Mutating a nanobody against a bacterial Tlp homolog

The starting design is a 126-residue nanobody (VHH) that sits against a helical surface of its target, a bacterial Protein Tlp homolog, mainly through its CDR2 and CDR3 loops. Every structure here, and every gain, loss or lack of change in binding, is a computational estimate rather than a measurement.

The target sequence is: MKHNPDDRRDNAERIQKNIGATLRKMEAADELMAKTHDEKKERELREKNERREEALRGMRREIKEEAEYSRRQGKDPSGRE

The starting nanobody is: QVQLVESGGGPVEAGGSLRLSCAASGRTSGIKSMAWFRQAPGKEREFLSVLILRVDIASIADSVKGRFTMSRDPAKITVYLQMNGLKPEDTAVYYCAAENSYSLGPNPPPSSFTDWGQGTQVTVSS

Predicted complex (target, then binder):
Amino acid sequence: MKHNPDDRRDNAERIQKNIGATLRKMEAADELMAKTHDEKKERELREKNERREEALRGMRREIKEEAEYSRRQGKDPSGRE
Amino acid sequence: QVQLVESGGGPVEAGGSLRLSCAASGRTSGIKSMAWFRQAPGKEREFLSVLILRVDIASIADSVKGRFTMSRDPAKITVYLQMNGLKPEDTAVYYCAAENSYSLGPNPPPSSFTDWGQGTQVTVSS
Repeated sequence: MKHNPDDRRDNAERIQKNIGATLRKMEAADELMAKTHDEKKERELREKNERREEALRGMRREIKEEAEYSRRQGKDPSGRE
Repeated sequence: QVQLVESGGGPVEAGGSLRLSCAASGRTSGIKSMAWFRQAPGKEREFLSVLILRVDIASIADSVKGRFTMSRDPAKITVYLQMNGLKPEDTAVYYCAAENSYSLGPNPPPSSFTDWGQGTQVTVSS
């Protein structure tokens, strides 16, 4: 049986790996913030995690769009809620 | 220091739906992940779903994918489990759990979670 790789599946796996890596970085930053008494370092770590949070929200939208597109191929889209 | 209270369980006929809720109170600012487990009589606790609160990213166990959906209240630390197409084998006590970590993996064991609710009974009649 001939198999043609599905680009959508590869994208979802790549995004899942990026989500995991980003979460691990956030956890490491949280651990450093708990140990440090340097207010400037704590602020820098917090700001990095805020940017990571925004990136995660973007990745979540991409994953949801990939799953919905694959599921609803050719159907009339309904309102989102 | 964190209290989790499940609600919304009860009897339901096969094919029916239920929405479970889990409200967190106390020192909730440290909670990063919340999860649903269930335990049928004589069985071990089974992982169902986990959600990363800050970014609303959820993972759901293959055994219930397509039927169960996990979500959260955007304004407070409350998560939901929407259960559709219920079957008699879904009969169990459903537990809410929480922990202060983002990284849980795709099938975390119960020992990964630091805080647990007391559970809510779901009974699906045939």

Residues are numbered sequentially along each chain, not by an antibody scheme. In CDR1, the binder's K32 forms a salt bridge with target D30. In CDR2, I52 rests on target L23, while R54 lies against target M26 and E53 and makes a backbone hydrogen bond with target R57. The binder's V55 touches target E53 and L56, its I57 touches target L56 and R60, and its D56 holds that same arginine by a salt bridge and a backbone hydrogen bond. From CDR3, Y102 lies across target L23, M26 and E27.

All mutations are in the binder. Each variant is built from and compared with the reference, the best design so far, which at first is the starting design.

1. Could you check whether D56P with Y102K gives the target a stronger partner than the reference? No, a weaker one is predicted. The variant has no reliable placement, so its new contacts are unknown. Proline lacks the charge with which D56 pairs with target R60, and lysine lacks the ring that Y102 lays over target L23, M26 and E27. Either loss could be responsible.

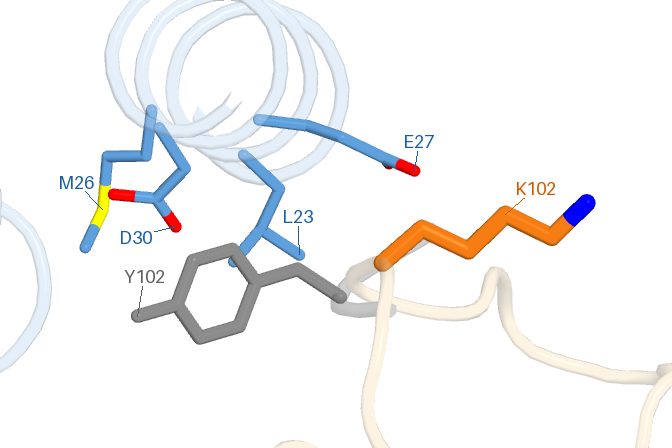
Y102K by target L23, M26, E27 and D30, with the variant laid onto the earlier design's pose; close-ups show the old side chain gray, the new one orange and target residues blue. Here and below, any dashes link polar atoms that lie close in one sampled model; only those that persist from model to model count as bonds in the text.

2. Suppose Y102L and S103H were introduced: what would happen to binding? It would probably weaken, according to the prediction. No dependable pose emerges. Leucine is hydrophobic but lacks tyrosine's flat face and hydroxyl, so it may cover target L23, M26 and E27 less well. S103 has no steady target contact at this stage, though a larger histidine could also contribute.

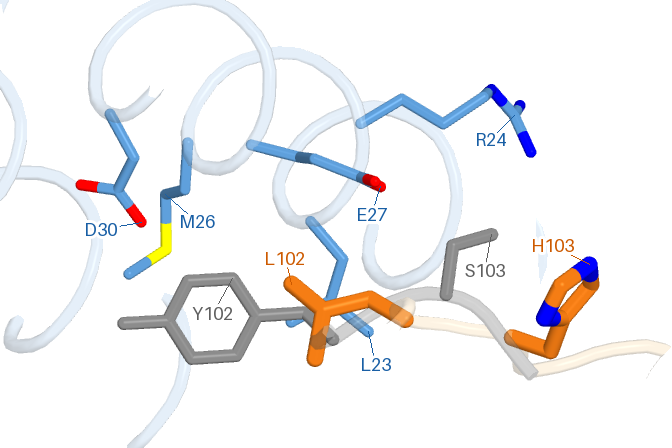
Y102L and S103H, with target L23, R24, M26, E27 and D30.

3. Is binding impaired by I52L? Yes, it is predicted to be impaired. I52 rests on target L23, whereas the leucine variant cannot be placed with confidence. The two side chains are equal in size but branch at different points, which suggests that shape matters here as well as hydrophobicity.

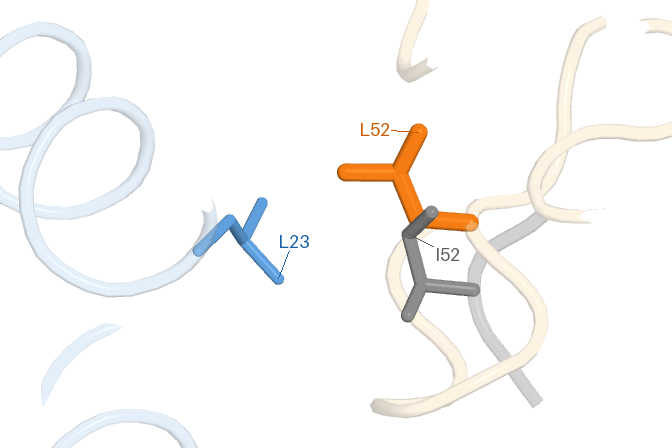
I52L beside target L23.

4. What do R54K and E99S do to the strength of the complex? They are predicted to strengthen it. The pose shifts, and K54 gives up the arginine's contact with target M26. It still lies against target E53, now with a salt bridge too, and keeps the backbone hydrogen bond to target R57. Position 99 has no steady contact before or after, although losing a negative charge might help near an acidic patch. The new ion pair is a plausible cause, but neither mutation is tested alone. This variant becomes the reference.

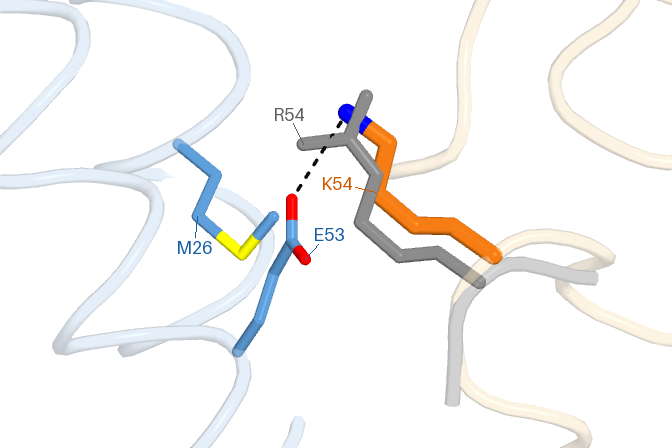
R54K, with target M26 and E53.

5. Should I expect V55M to boost binding? No, expect a decline. Methionine touches target E53, L56 and R57, as valine does in the reference, and adds a backbone hydrogen bond to target R60. Meanwhile, the binder's K54 loses its backbone hydrogen bond to target R57. The larger side chain may nudge the loop out of its preferred seat.

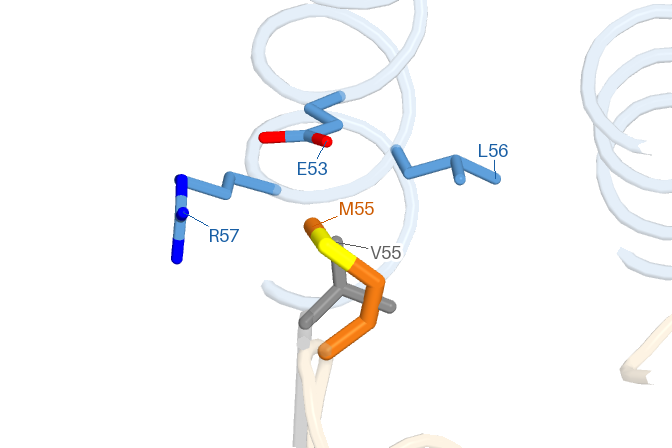
V55M among target E53, L56 and R57.

6. Where does the variant with I52V and T114G stand in binding the target? Ahead of the reference, by prediction. Valine keeps the contact with target L23, and position 114 has no steady contact as either threonine or glycine, so the contacts do not explain the gain. Valine shares isoleucine's branching next to the backbone, which leucine lacks, and that may suit position 52. The credit still belongs to the pair, and both mutations are carried into the new reference.

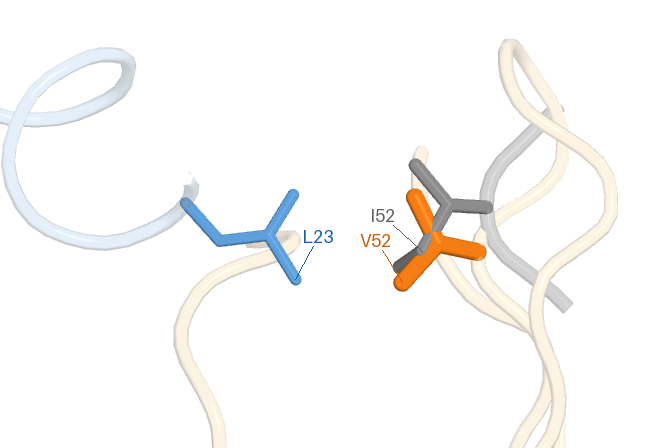
I52V beside target L23.

7. Does I57Y give the target a stronger partner? No, the modelled partner is weaker. In the reference, the binder's I57 touches target I19, L56 and R60, linking two stretches of the target chain. Tyrosine retains only I19. A rigid aromatic ring seems to fit this spot less well than a compact aliphatic side chain.

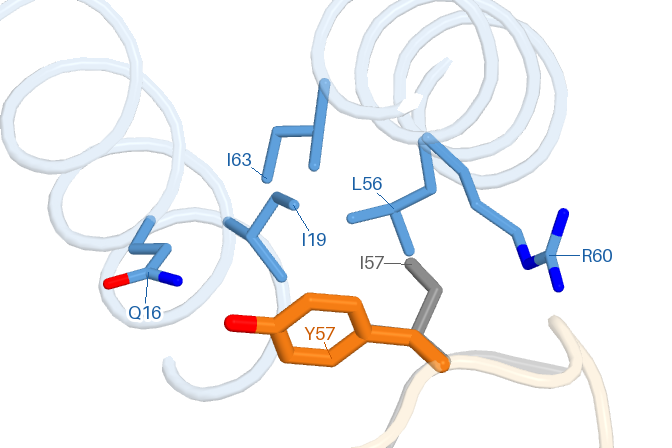
I57Y, with target Q16, I19, L56, R60 and I63.

8. What would happen to binding if Y102N were introduced? It is expected to weaken greatly. By now Y102 covers target L23, M26 and E27, with a backbone hydrogen bond to E27 and a further hydrogen bond to target D30. With asparagine, no trustworthy pose is found. An amide can form hydrogen bonds, but it probably offers too little reach and nonpolar surface to replace the ring.

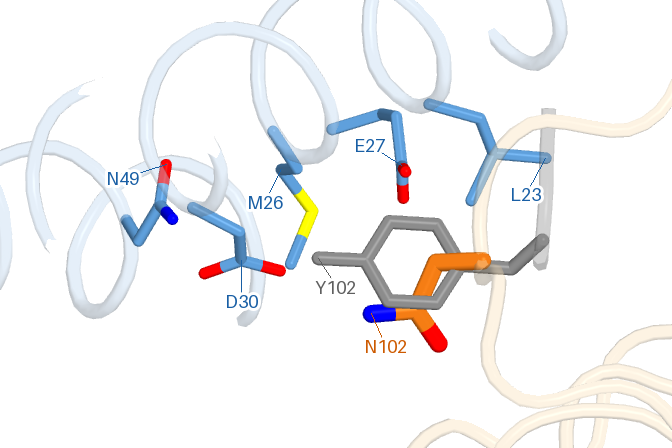
Y102N, with target L23, M26, E27, D30 and N49.

9. Is binding impaired by S103F with P106F? Yes, severely in the prediction. In this reference, S103 nestles against target L23, R24 and E27, hydrogen bonding to the glutamate through both backbone and side chain. F103 only grazes E27, and F106 merely brushes target Q16, where proline has no steady contact. The pose shifts: the binder's I57 leaves target I19, and Y102 loses its packing against target E27 and its hydrogen bond to D30. Crowding at 103 or the loss of a loop-stiffening proline could each play a part.

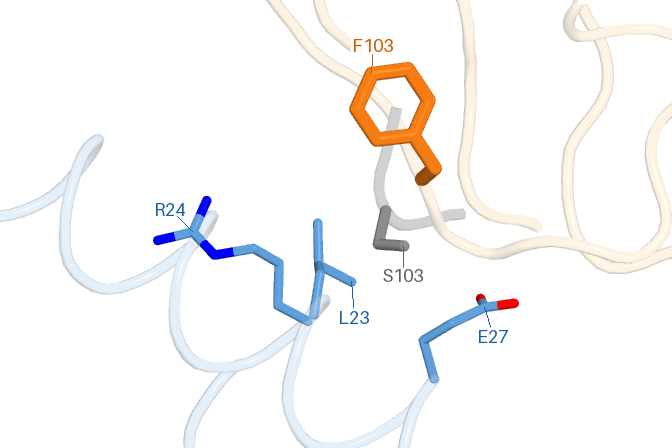
S103F, with target L23, R24 and E27.

10. What does Y102R do to the strength of the complex? It weakens the modelled complex sharply. Arginine might seem a good match for target E27 and D30, yet the variant has no convincing pose. Tyrosine also covers the nonpolar L23 and M26 of the target, and a complementary charge apparently cannot make up for that fit.

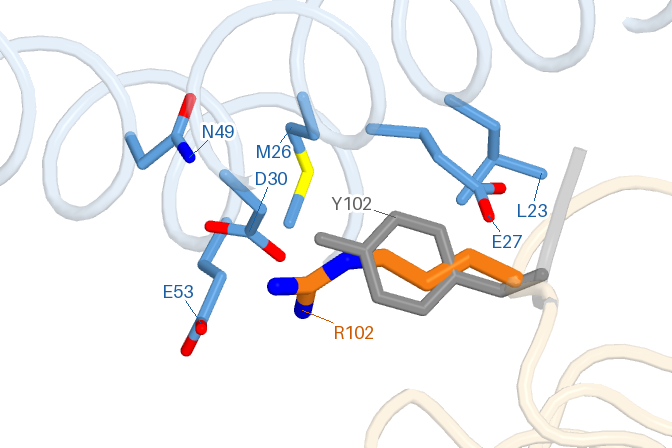
Y102R with target L23, M26, E27, D30, N49 and E53, the variant laid onto the earlier design's pose.

11. Should I expect a boost in binding from A58Y? No, a decline is predicted. Neither alanine nor tyrosine makes a steady target contact, but the binder's nearby D56 loses its salt bridge with target R60. The added bulk may disturb CDR2 indirectly while supplying no contact of its own.

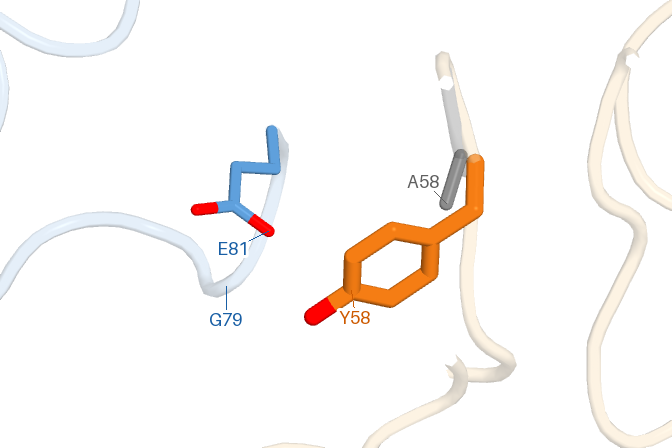
A58Y, with target G79 and E81.

12. Would you tell me where the variant with D56E and S101D stands in binding? Far behind the reference, as computed. In the reference, D56 lies against target R60 with a salt bridge and a backbone hydrogen bond, and S101 hydrogen bonds to target E27. The variant cannot be positioned reliably. Glutamate keeps the charge at 56 but extends its reach, while aspartate at 101 would put one acid beside another. Either could be to blame.

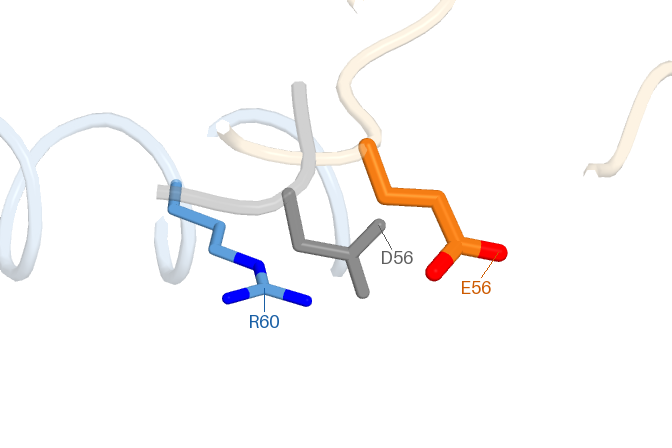
D56E beside target R60.

13. Could you check whether S101N with Y102F makes a stronger partner for the target? No, a much weaker one is predicted. Where serine hydrogen bonds to target E27, N101 only skims E27 and D30. F102 touches target M26 and D30 and keeps the backbone hydrogen bond to E27, but loses tyrosine's packing against L23 and E27 and, having no hydroxyl, its hydrogen bond to D30. The binder's S103 also stops packing against E27. The loop appears to sit less snugly, though the two effects cannot be separated.

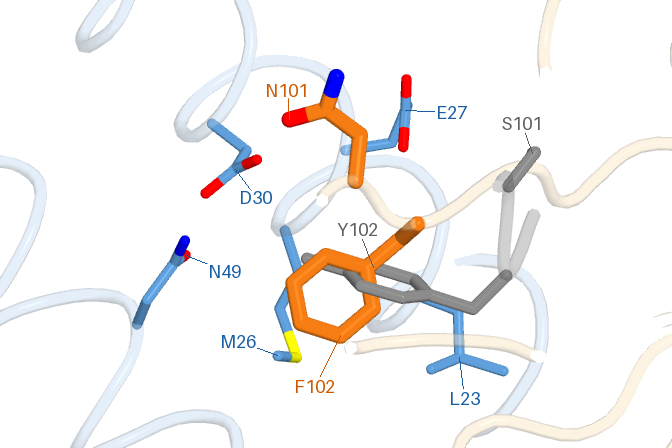
Y102F and S101N, with target L23, M26, E27, D30 and N49.

14. Suppose I57F were introduced: how would binding respond? It would probably weaken a great deal, the prediction says. Phenylalanine keeps isoleucine's contacts with target I19 and R60 but misses target L56. Tyrosine misses L56 too, which points to the ring as the problem. The contacts do not explain why phenylalanine fares the worse of the two.

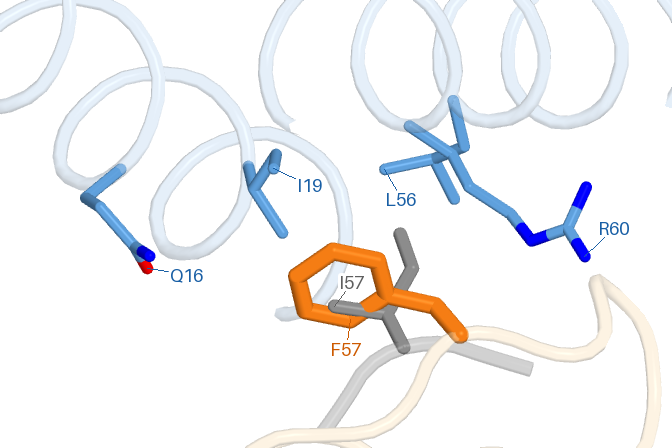
I57F, with target Q16, I19, L56 and R60.

15. Is binding impaired by K54Y with S103K? Yes, it is predicted to suffer badly. The variant settles into no reliable pose. Tyrosine cannot reproduce K54's salt bridge with target E53. At 103, a long lysine replaces a small serine that is hydrogen bonded to target E27, and brings a positive charge near target R24. Both are plausible liabilities.

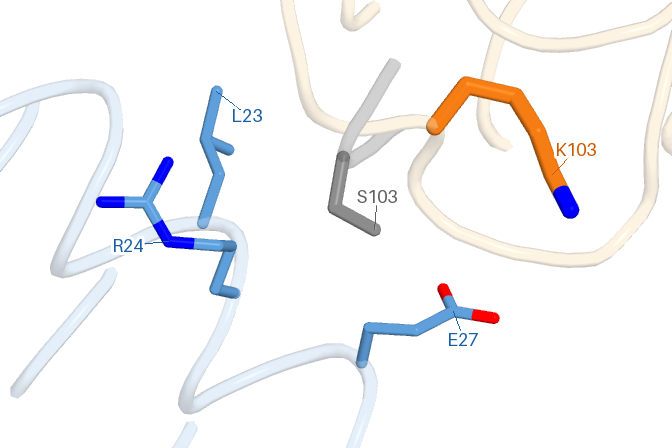
S103K, with target L23, R24 and E27.

16. What do K54G and S101D do to the strength of the complex? They weaken it greatly in the computation. Again the placement is too uncertain to show contacts. Glycine removes the side chain that lies along target E53 and pairs with its charge, and aspartate may repel target E27, to which S101 hydrogen bonds. Neither mutation is tested alone, so the blame cannot be divided.

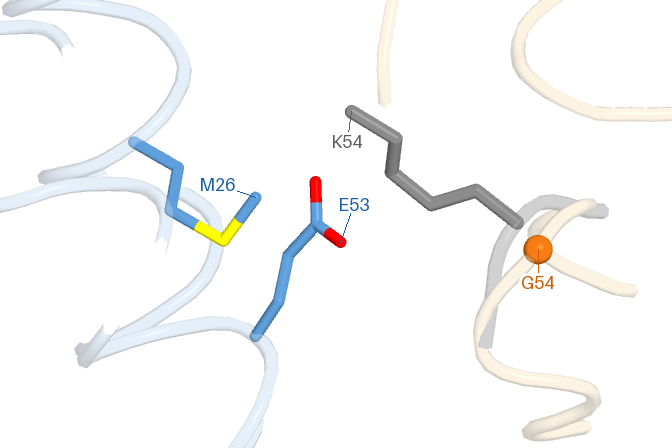
K54G with target M26 and E53, the variant laid onto the earlier design's pose.

17. Should I expect V55I to boost binding? No, expect it to fall. Isoleucine keeps valine's contact with target L56 and gains a backbone hydrogen bond to target R60, so the contacts alone do not account for the decline. Methionine gains the same bond and also falls behind, suggesting that there is little room here for anything larger than valine.

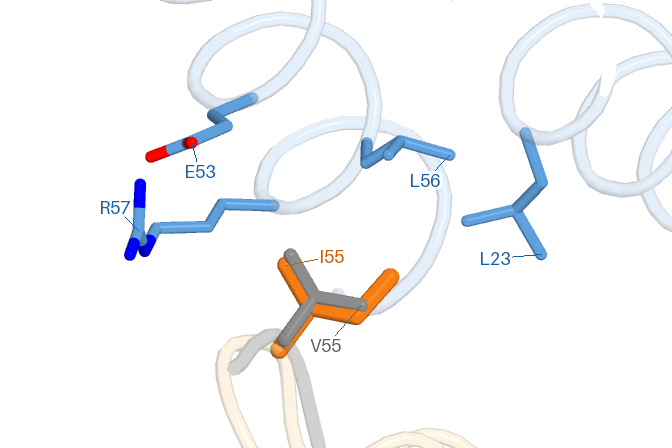
V55I, with target L23, E53, L56 and R57.

18. Where does the L104Y variant stand in binding the target? Far ahead of the reference, by prediction. Leucine has no steady target contact, whereas tyrosine lies across target Q16, I19 and L23. The binder's K32 also gains a salt bridge with target E27. In exchange, S101 loses its hydrogen bond to E27, Y102 loses its hydrogen bond to target D30, and S103 leaves target R24. A broad ring on a largely nonpolar patch, together with the new ion pair, seems to outweigh those losses. This mutation is kept.

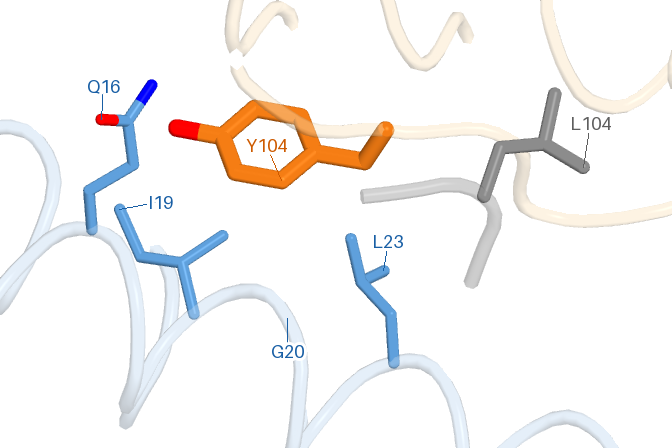
L104Y with target Q16, I19, G20 and L23, the old binder laid onto the new pose.

The best design overall carries I52V, R54K, E99S, L104Y and T114G. It is predicted to bind far better than the starting design, and its interface is modelled with confidence.

Its sequence is: QVQLVESGGGPVEAGGSLRLSCAASGRTSGIKSMAWFRQAPGKEREFLSVLVLKVDIASIADSVKGRFTMSRDPAKITVYLQMNGLKPEDTAVYYCAASNSYSYGPNPPPSSFGDWGQGTQVTVSS

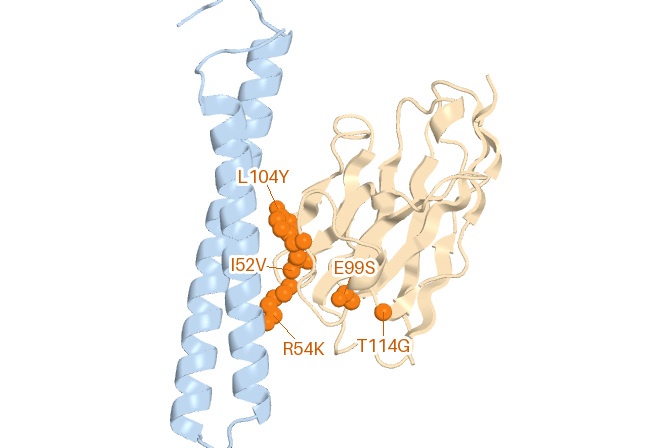
The whole final complex, with the target pale blue, the binder pale orange and the side chains that differ from the start as orange spheres.

What does this target want from a binder? The predictions favor covering its nonpolar helical surface with two CDR3 tyrosines: Y102 over target L23, M26 and E27, and Y104 over target Q16, I19 and L23. In CDR2 they favor compact, branched side chains, with V52 on target L23, V55 on target E53 and L56, and I57 on target I19, L56 and R60. Around that core, the final model matches charges, pairing binder K32 with target E27 and D30, K54 with target E53, and D56 with target R60. The binder's S59 adds a hydrogen bond to target Q16.

The predictions argue against leucine at binder position 52, larger residues at 55, aromatic rings at 57 or 58, and replacing Y102. More tentatively, since these are tried only in pairs, they favor keeping lysine at 54, aspartate at 56 and small serines at 101 and 103. Throughout, well-fitted packing appears to count for more than any one hydrogen bond.